User: The target is 3-hydroxyacyl-ACP dehydratase from Bacteroidales.

Target sequence: MLLNSYFEITNKVATDDGFRYSVKLNPDHEVYKGHFPGMPVCPGVCSTQMIRECIQEATGVKLLISELKQVKFSSLITPNENPNLDIVFSLSDEGDSYKTKCTIESGDTTFLTLKGELKKMQ

Starting nanobody, numbered sequentially along the chain: QVQLVESGGGLVQAGGSLRLSCTASGRISDQFLFAWFRQAPGKEREFLATVLDNSGRAYYMDSVKGRFTISRDKGKNTVYLQMDSLKPEDTAVYYCTAADFGYLDFDYWGQGTQVTVSS

The two are predicted to dock like this:
Amino acid sequence: MLLNSYFEITNKVATDDGFRYSVKLNPDHEVYKGHFPGMPVCPGVCSTQMIRECIQEATGVKLLISELKQVKFSSLITPNENPNLDIVFSLSDEGDSYKTKCTIESGDTTFLTLKGELKKMQ
Amino acid sequence: QVQLVESGGGLVQAGGSLRLSCTASGRISDQFLFAWFRQAPGKEREFLATVLDNSGRAYYMDSVKGRFTISRDKGKNTVYLQMDSLKPEDTAVYYCTAADFGYLDFDYWGQGTQVTVSS
Repeated sequence: MLLNSYFEITNKVATDDGFRYSVKLNPDHEVYKGHFPGMPVCPGVCSTQMIRECIQEATGVKLLISELKQVKFSSLITPNENPNLDIVFSLSDEGDSYKTKCTIESGDTTFLTLKGELKKMQ
Repeated sequence: QVQLVESGGGLVQAGGSLRLSCTASGRISDQFLFAWFRQAPGKEREFLATVLDNSGRAYYMDSVKGRFTISRDKGKNTVYLQMDSLKPEDTAVYYCTAADFGYLDFDYWGQGTQVTVSS
């Protein structure tokens, strides 16, 4: 669980087909100890878990990433320089799952784009 | 999968400059992050700089900021470290390394190139 440890949600806004979540990263999180002394860098797997946790918060449904059709990392997230991010996603309810398209961005910088599917648990 | 070969090390006077090169071969894509580390005698390996994206955005540790410049030439699959205003404390073996963005585990390392800065 990364929420309230690795990051916190600071705002949520509904969009036409999904949500925009504003988050603040914790640059002092212990995950960064192995990812460059003095320069925290977000691993891509933490970014995908953060997306899943935001979608869980938005839907109220426990989710597991069942498929990643596309994940493109366009720029490295550095929490000291980019502590505030927007996670923008769309959702399509497929019954047993959600299909999603998601970006992580800050201002004009896109860090990650993702297309995938999350299975509903329980 | 990815092989890295450094070159350009050598002996230089304090205040001088060197340009290190790292040529990458194998399964290379824009989903790989390249970085430079160094290891001075008796010290732990130290991160120096990384290219953050294809637009030239880069990050530097304070010890080298303003003196060192990292860059990437995608056409030649080569990453450079331009080192200016060199000091004796910059004496070390310099390593090029690569990681995929997903895990940021630097799994690919060159053999290293020696840089010696005399006073």

Advisor: All structures and outcomes here are computed predictions, with no binding measured.

User: The first step is D30P+Y103E. The binder's Asp30 forms a salt bridge with target Lys72, and its Tyr103 rests against target Val45. What happens?

Advisor: The modelled interaction gets weaker, so the starting design remains the reference. The variant has no reliable pose. Proline cannot keep the salt bridge, and glutamate would put a charge beside a nonpolar valine, but either swap could be responsible.

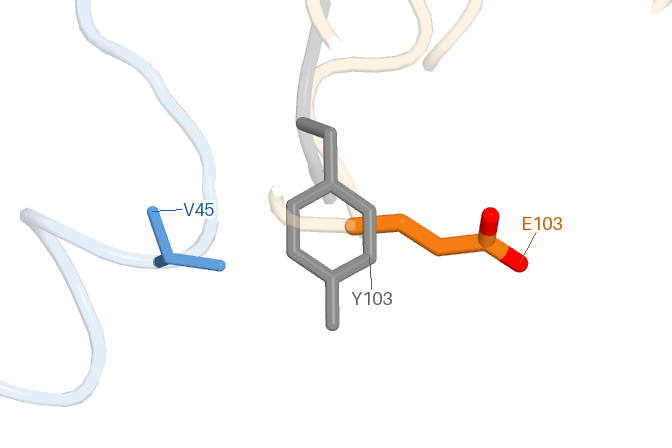
Y103E beside target Val45, with the old side chain in gray, the new one in orange and the target in blue. Dashes in these pictures mark polar contacts in a single prediction; only those that persist from model to model count as bonds in the text.

User: What about Y59F? In the binder's CDR2, Tyr59 touches target Met39 and hydrogen-bonds to the backbone of target Gly38.

Advisor: Predicted affinity is about the same, and the reference keeps tyrosine. Phe59 still lies against Met39 but has no hydroxyl to offer Gly38, which suggests that this hydrogen bond adds little.

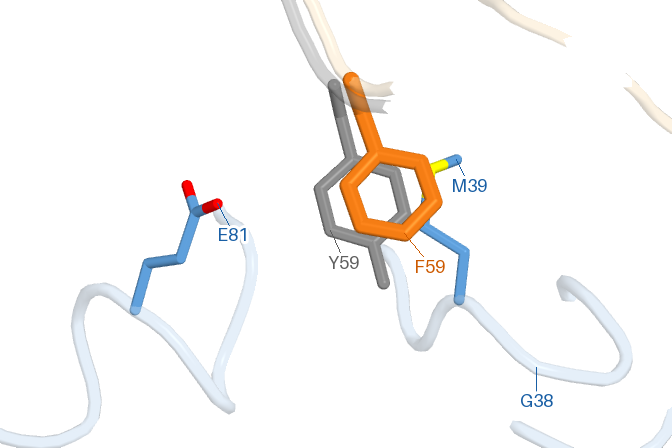
Y59F with target Gly38, Met39 and Glu81.

User: And L52R? Binder Leu52 sits against target Leu76 and Thr78, and its backbone hydrogen-bonds to that of Leu76.

Advisor: This swap is expected to hurt and is set aside. Arginine's contacts are uncertain, though a long, charged side chain probably fits poorly where leucine meets leucine.

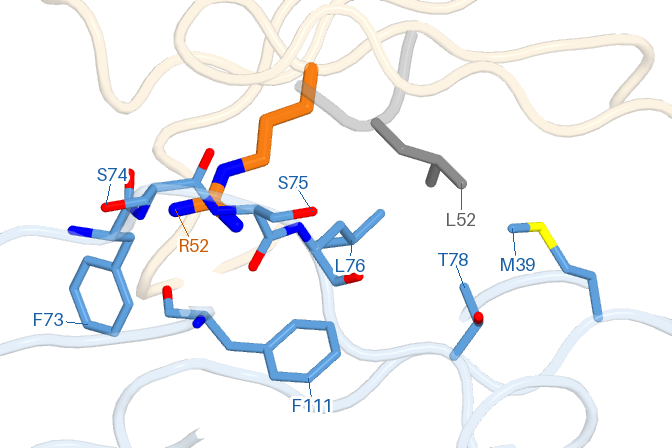
L52R laid onto the reference pose, near target Phe73, Leu76 and Thr78.

User: In CDR3, Leu104 nestles among the target's His35, Val41, Pro43 and Leu76. How does L104A fare?

Advisor: It is predicted to diminish binding, so Leu104 stays. No dependable pose emerges. Alanine is presumably too short to fill this largely nonpolar patch and shield it from water.

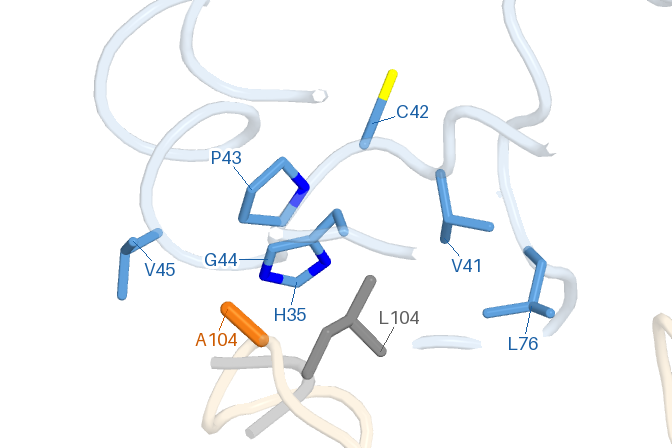
L104A among target residues including His35, Val41, Pro43 and Leu76.

User: Next is Y103V+F106R. The binder's Tyr103 contacts target Val45, and its Phe106 contacts target Phe36.

Advisor: Predicted affinity is far lower, and neither swap is kept. The variant cannot be placed with confidence. Arginine would replace an aromatic contact with a charged group, while valine has less reach than tyrosine. Both are plausible costs, and this step cannot separate them.

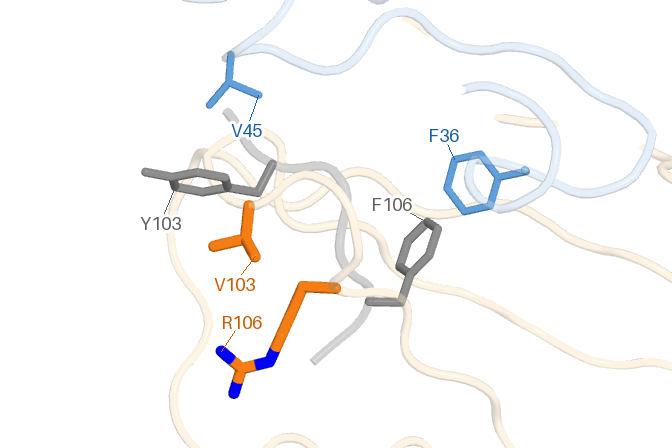
Y103V+F106R with target Phe36 and Val45.

User: What does L33P do? Leu33, in CDR1, leans on target Leu76.

Advisor: The variant is expected to be a weaker binder, leaving the reference unchanged. Its geometry is unresolved. Proline restricts the backbone and lacks an amide hydrogen, so it may distort the loop as well as give up leucine's contact.

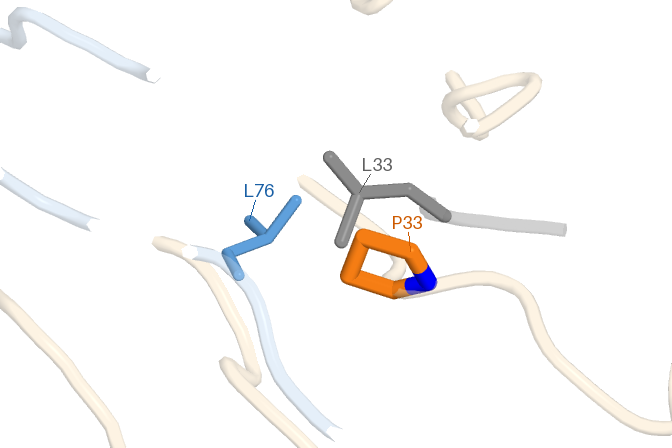
L33P next to target Leu76.

User: L52G returns to the binder leucine that touches target Leu76 and Thr78. What is predicted?

Advisor: The modelled interaction gets weaker, and Leu52 is retained. There is no trustworthy pose to inspect. Glycine could in principle keep the backbone hydrogen bond, so the likelier costs are lost side-chain packing and a floppier loop.

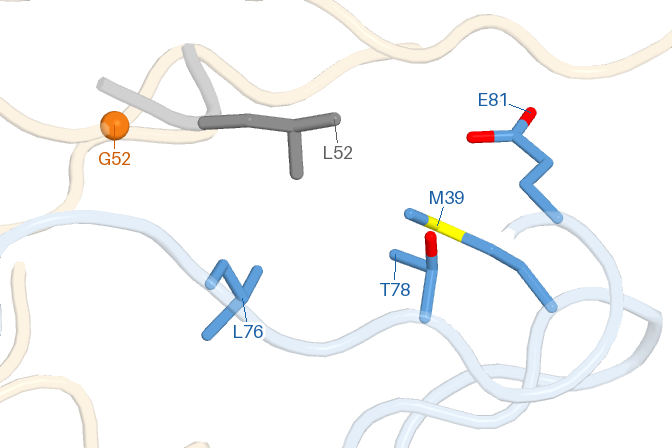
L52G superimposed on the reference pose, with target Met39, Leu76, Thr78 and Glu81.

User: How about F106Y, at the binder ring that meets target Phe36?

Advisor: It is expected to hurt, so Phe106 stays. The new contacts cannot be assigned reliably. Tyrosine adds only a hydroxyl, which hints that this spot lacks either the room or a partner for a polar group.

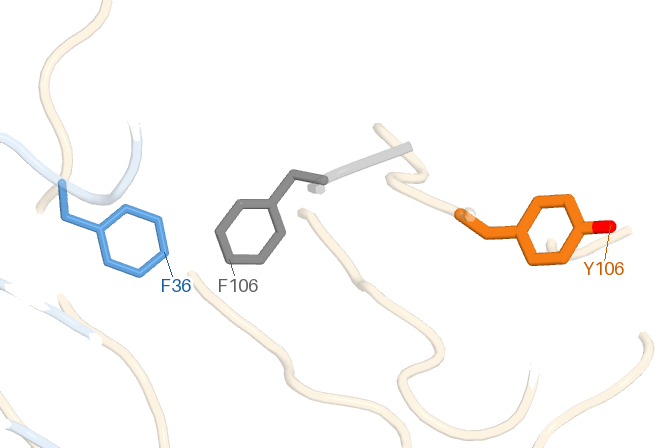
F106Y laid onto the reference pose beside target Phe36.

User: Now S55N+Y59L. Binder Ser55 has no lasting contact with the target, while binder Tyr59 touches target Met39 and bonds to the backbone of target Gly38.

Advisor: Together they are predicted to boost binding, and this design becomes the reference. Asn55 also makes no consistent contact, and Leu59 keeps Met39 while dropping the hydrogen bond. Nearby, binder Leu52 reaches target Val41, and binder Met61 meets Met39 as binder Phe47 leaves it. The smaller leucine may let this surface settle differently, although the step does not isolate either swap.

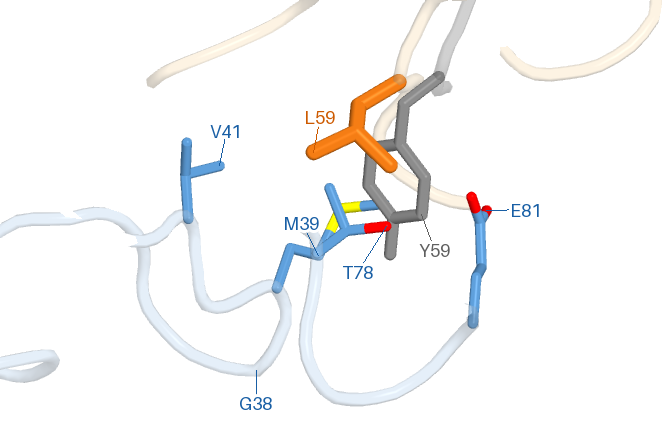
Y59L with target residues including Gly38, Met39, Val41 and Thr78.

User: What of F101L? The binder's Phe101 lies against target Phe73 and Leu76 and shares a backbone hydrogen bond with target Gly44.

Advisor: The modelled interaction gets much weaker, and the swap is dropped. No clear binding arrangement is found. In this version of CDR3, leucine may be unable to replace the broad packing surface of the ring.

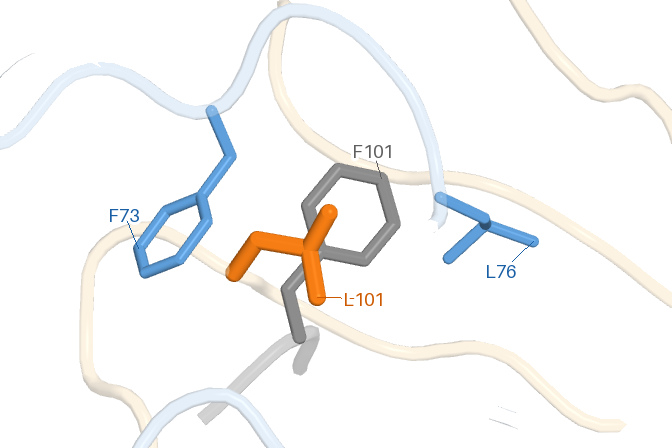
F101L with target Phe73 and Leu76.

User: Then comes L52F+R57G. Binder Leu52 now touches target Val41, Leu76 and Thr78. Binder Arg57 hydrogen-bonds to the target's Ser75, Thr78 and Leu76 backbone, and forms a salt bridge with its Glu81.

Advisor: Predicted affinity is lower, so the reference stands. The pose is too uncertain to read. Phenylalanine may crowd the space that leucine occupies, and glycine removes arginine's polar contacts, but the loss cannot be pinned on either alone.

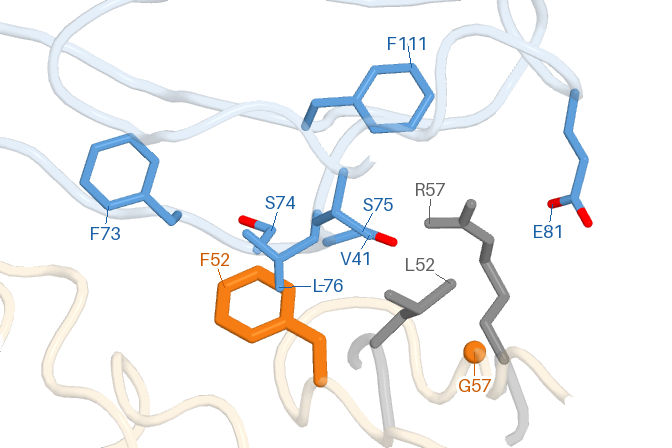
L52F+R57G overlaid on the reference pose, near target Val41, Ser75, Leu76 and Glu81.

User: And Q31D? Gln31 in CDR1 rests on target Phe73 and hydrogen-bonds to its backbone.

Advisor: This is predicted to diminish binding, and Gln31 remains. Asp31 only grazes Phe73, with the hydrogen bond gone. Aspartate is shorter and lacks glutamine's amide donor, which probably explains the poorer fit.

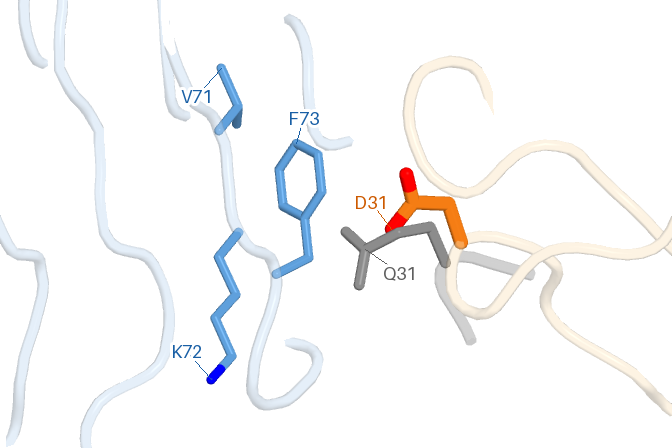
Q31D beside target Val71, Lys72 and Phe73.

User: What happens with G102M? Binder Gly102 makes backbone-to-backbone hydrogen bonds with target Gly44 and Val45.

Advisor: Predicted affinity is far higher, making this the new reference. Met102 preserves those bonds and adds packing against the target's Gly44, Val45, Thr48, Val71 and Phe73, while binder Met61 loses touch with target Met39. The flexible, nonpolar side chain appears to fill a hollow between the target's helix and strand that glycine leaves empty, burying more surface without disturbing the backbone pairing.

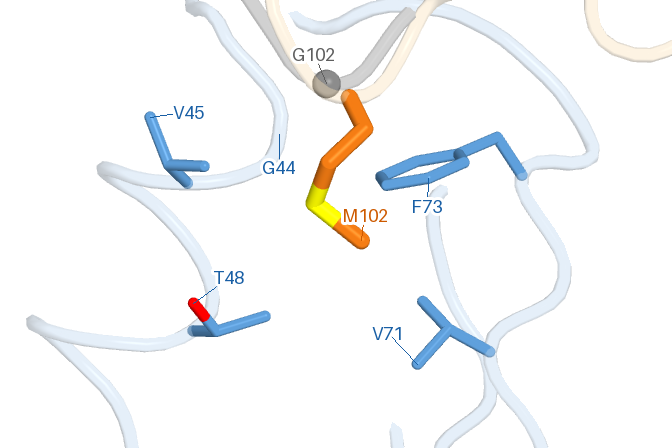
G102M among target Gly44, Val45, Thr48, Val71 and Phe73.

User: Next door is F101Y. Binder Phe101 contacts target Phe73 and Leu76, with its backbone bonded to target Gly44. How does that go?

Advisor: The swap is expected to help and joins the reference. Tyr101 keeps those contacts, also presses against target Val41 and Cys42, and hydrogen-bonds to the backbones of target Cys42 and Ile77. A hydroxyl is costly to bury without partners, and here it seems to find them.

The wider interface shifts too, which may contribute. The binder's Leu33, Ala35 and Thr50 gain contact with target Phe36. Binder Asp30 loses its salt bridge to target Lys72, and binder Leu52 loses both its contact with target Val41 and its backbone bond to target Leu76.

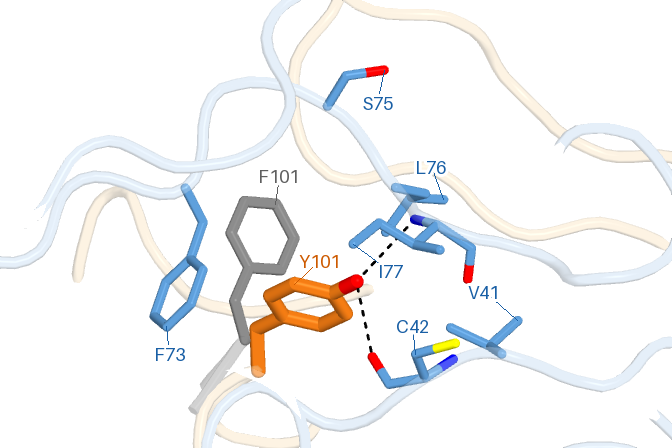
F101Y with target residues including Val41, Cys42, Phe73 and Ile77.

User: What about L59Y? In the current reference, binder Leu59 touches target Met39, Leu76 and Thr78.

Advisor: The variant is expected to be a weaker binder, so Leu59 stays. Tyr59 holds on to Met39 alone. The binder's Ala35 and Phe37 part from target Phe36, and its Phe47 from Met39. On the other side of the balance, the binder regains its Asp30 salt bridge and Leu52 backbone bond, and its Gln31 meets target Lys72.

Nonpolar packing seems to matter more here than the recovered bonds. Because binder Asn55 is unchanged, this step also supports leucine's part in the earlier paired gain.

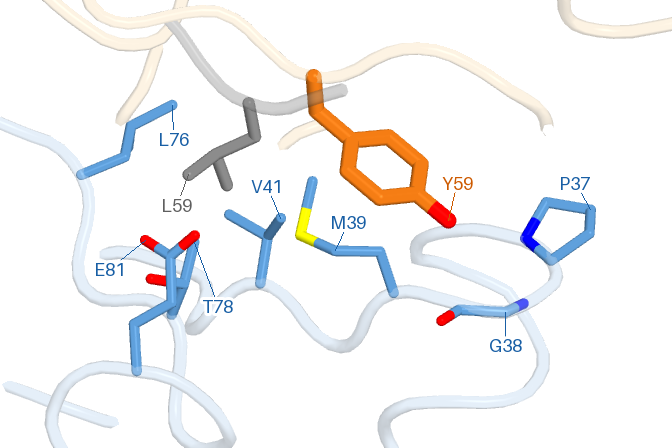
L59Y near target Gly38, Met39, Leu76 and Thr78.

User: Consider R57S+Y101I. Binder Arg57 now bonds to the target's Leu76 backbone, Glu81 and Asn82. Binder Tyr101 touches target Val41, Cys42, Phe73 and Leu76, and bonds to the target backbone at Cys42, Gly44 and Ile77.

Advisor: Predicted affinity is essentially unchanged, and the reference is kept. Ser57 merely brushes Leu76, while Ile101 retains only the Gly44 backbone bond and the Phe73 contact. Binder Asn54 gains a hydrogen bond to the backbone of target Phe73, and binder Tyr103 meets target Val45.

These contacts do not fully explain why so much is lost at so little cost, especially given F101L. Perhaps Met102 now anchors CDR3 well enough to make a ring at 101 less important, but no step tests that directly.

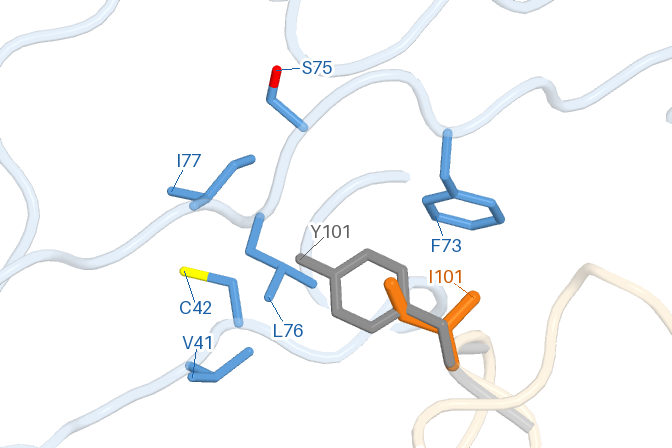
Y101I with target residues including Val41, Cys42, Phe73 and Leu76.

User: Which design comes out best overall?

Advisor: The one carrying S55N+Y59L+F101Y+G102M. It is expected to be a much stronger binder than the start, and its interface is predicted with confidence.

Final sequence: QVQLVESGGGLVQAGGSLRLSCTASGRISDQFLFAWFRQAPGKEREFLATVLDNNGRALYMDSVKGRFTISRDKGKNTVYLQMDSLKPEDTAVYYCTAADYMYLDFDYWGQGTQVTVSS

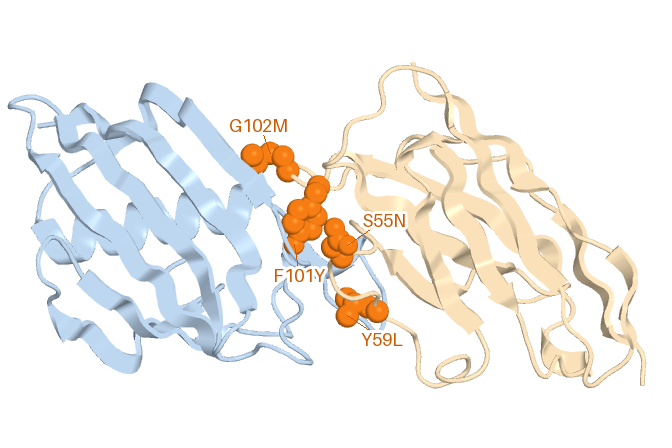
The whole final complex, with the target in pale blue, the binder in pale orange and side chains that differ from the start as orange spheres.

User: So what does this target want from a binder?

Advisor: The predictions favor close nonpolar packing around hydrogen bonds to the target's backbone. In CDR3, the clearest gain comes from Met102, which reaches target Val45, Val71 and Phe73 while its backbone pairs with target Gly44 and Val45. Binder Tyr101 is preferred to phenylalanine, apparently for its hydroxyl's bonds, although isoleucine is tolerated alongside R57S once Met102 is present. The binder's Leu104 covers target His35, Val41 and Pro43, and its Phe106 meets target Phe36.

In the other loops, the predictions favor leucines at binder positions 33, 52 and 59, gathered around target Leu76, and a glutamine at 31 that can reach the backbone of target Phe73. Salt bridges look less decisive: the best design lacks the one from binder Asp30, and binder Arg57 is never swapped alone.

The binder changes to avoid are shrinking Leu104, putting arginine or glycine at 52, adding a hydroxyl at 106, placing proline at 33 or aspartate at 31, and restoring tyrosine at 59. F101L, seen only beside Gly102, and the pair Y103V+F106R are expected to hurt most.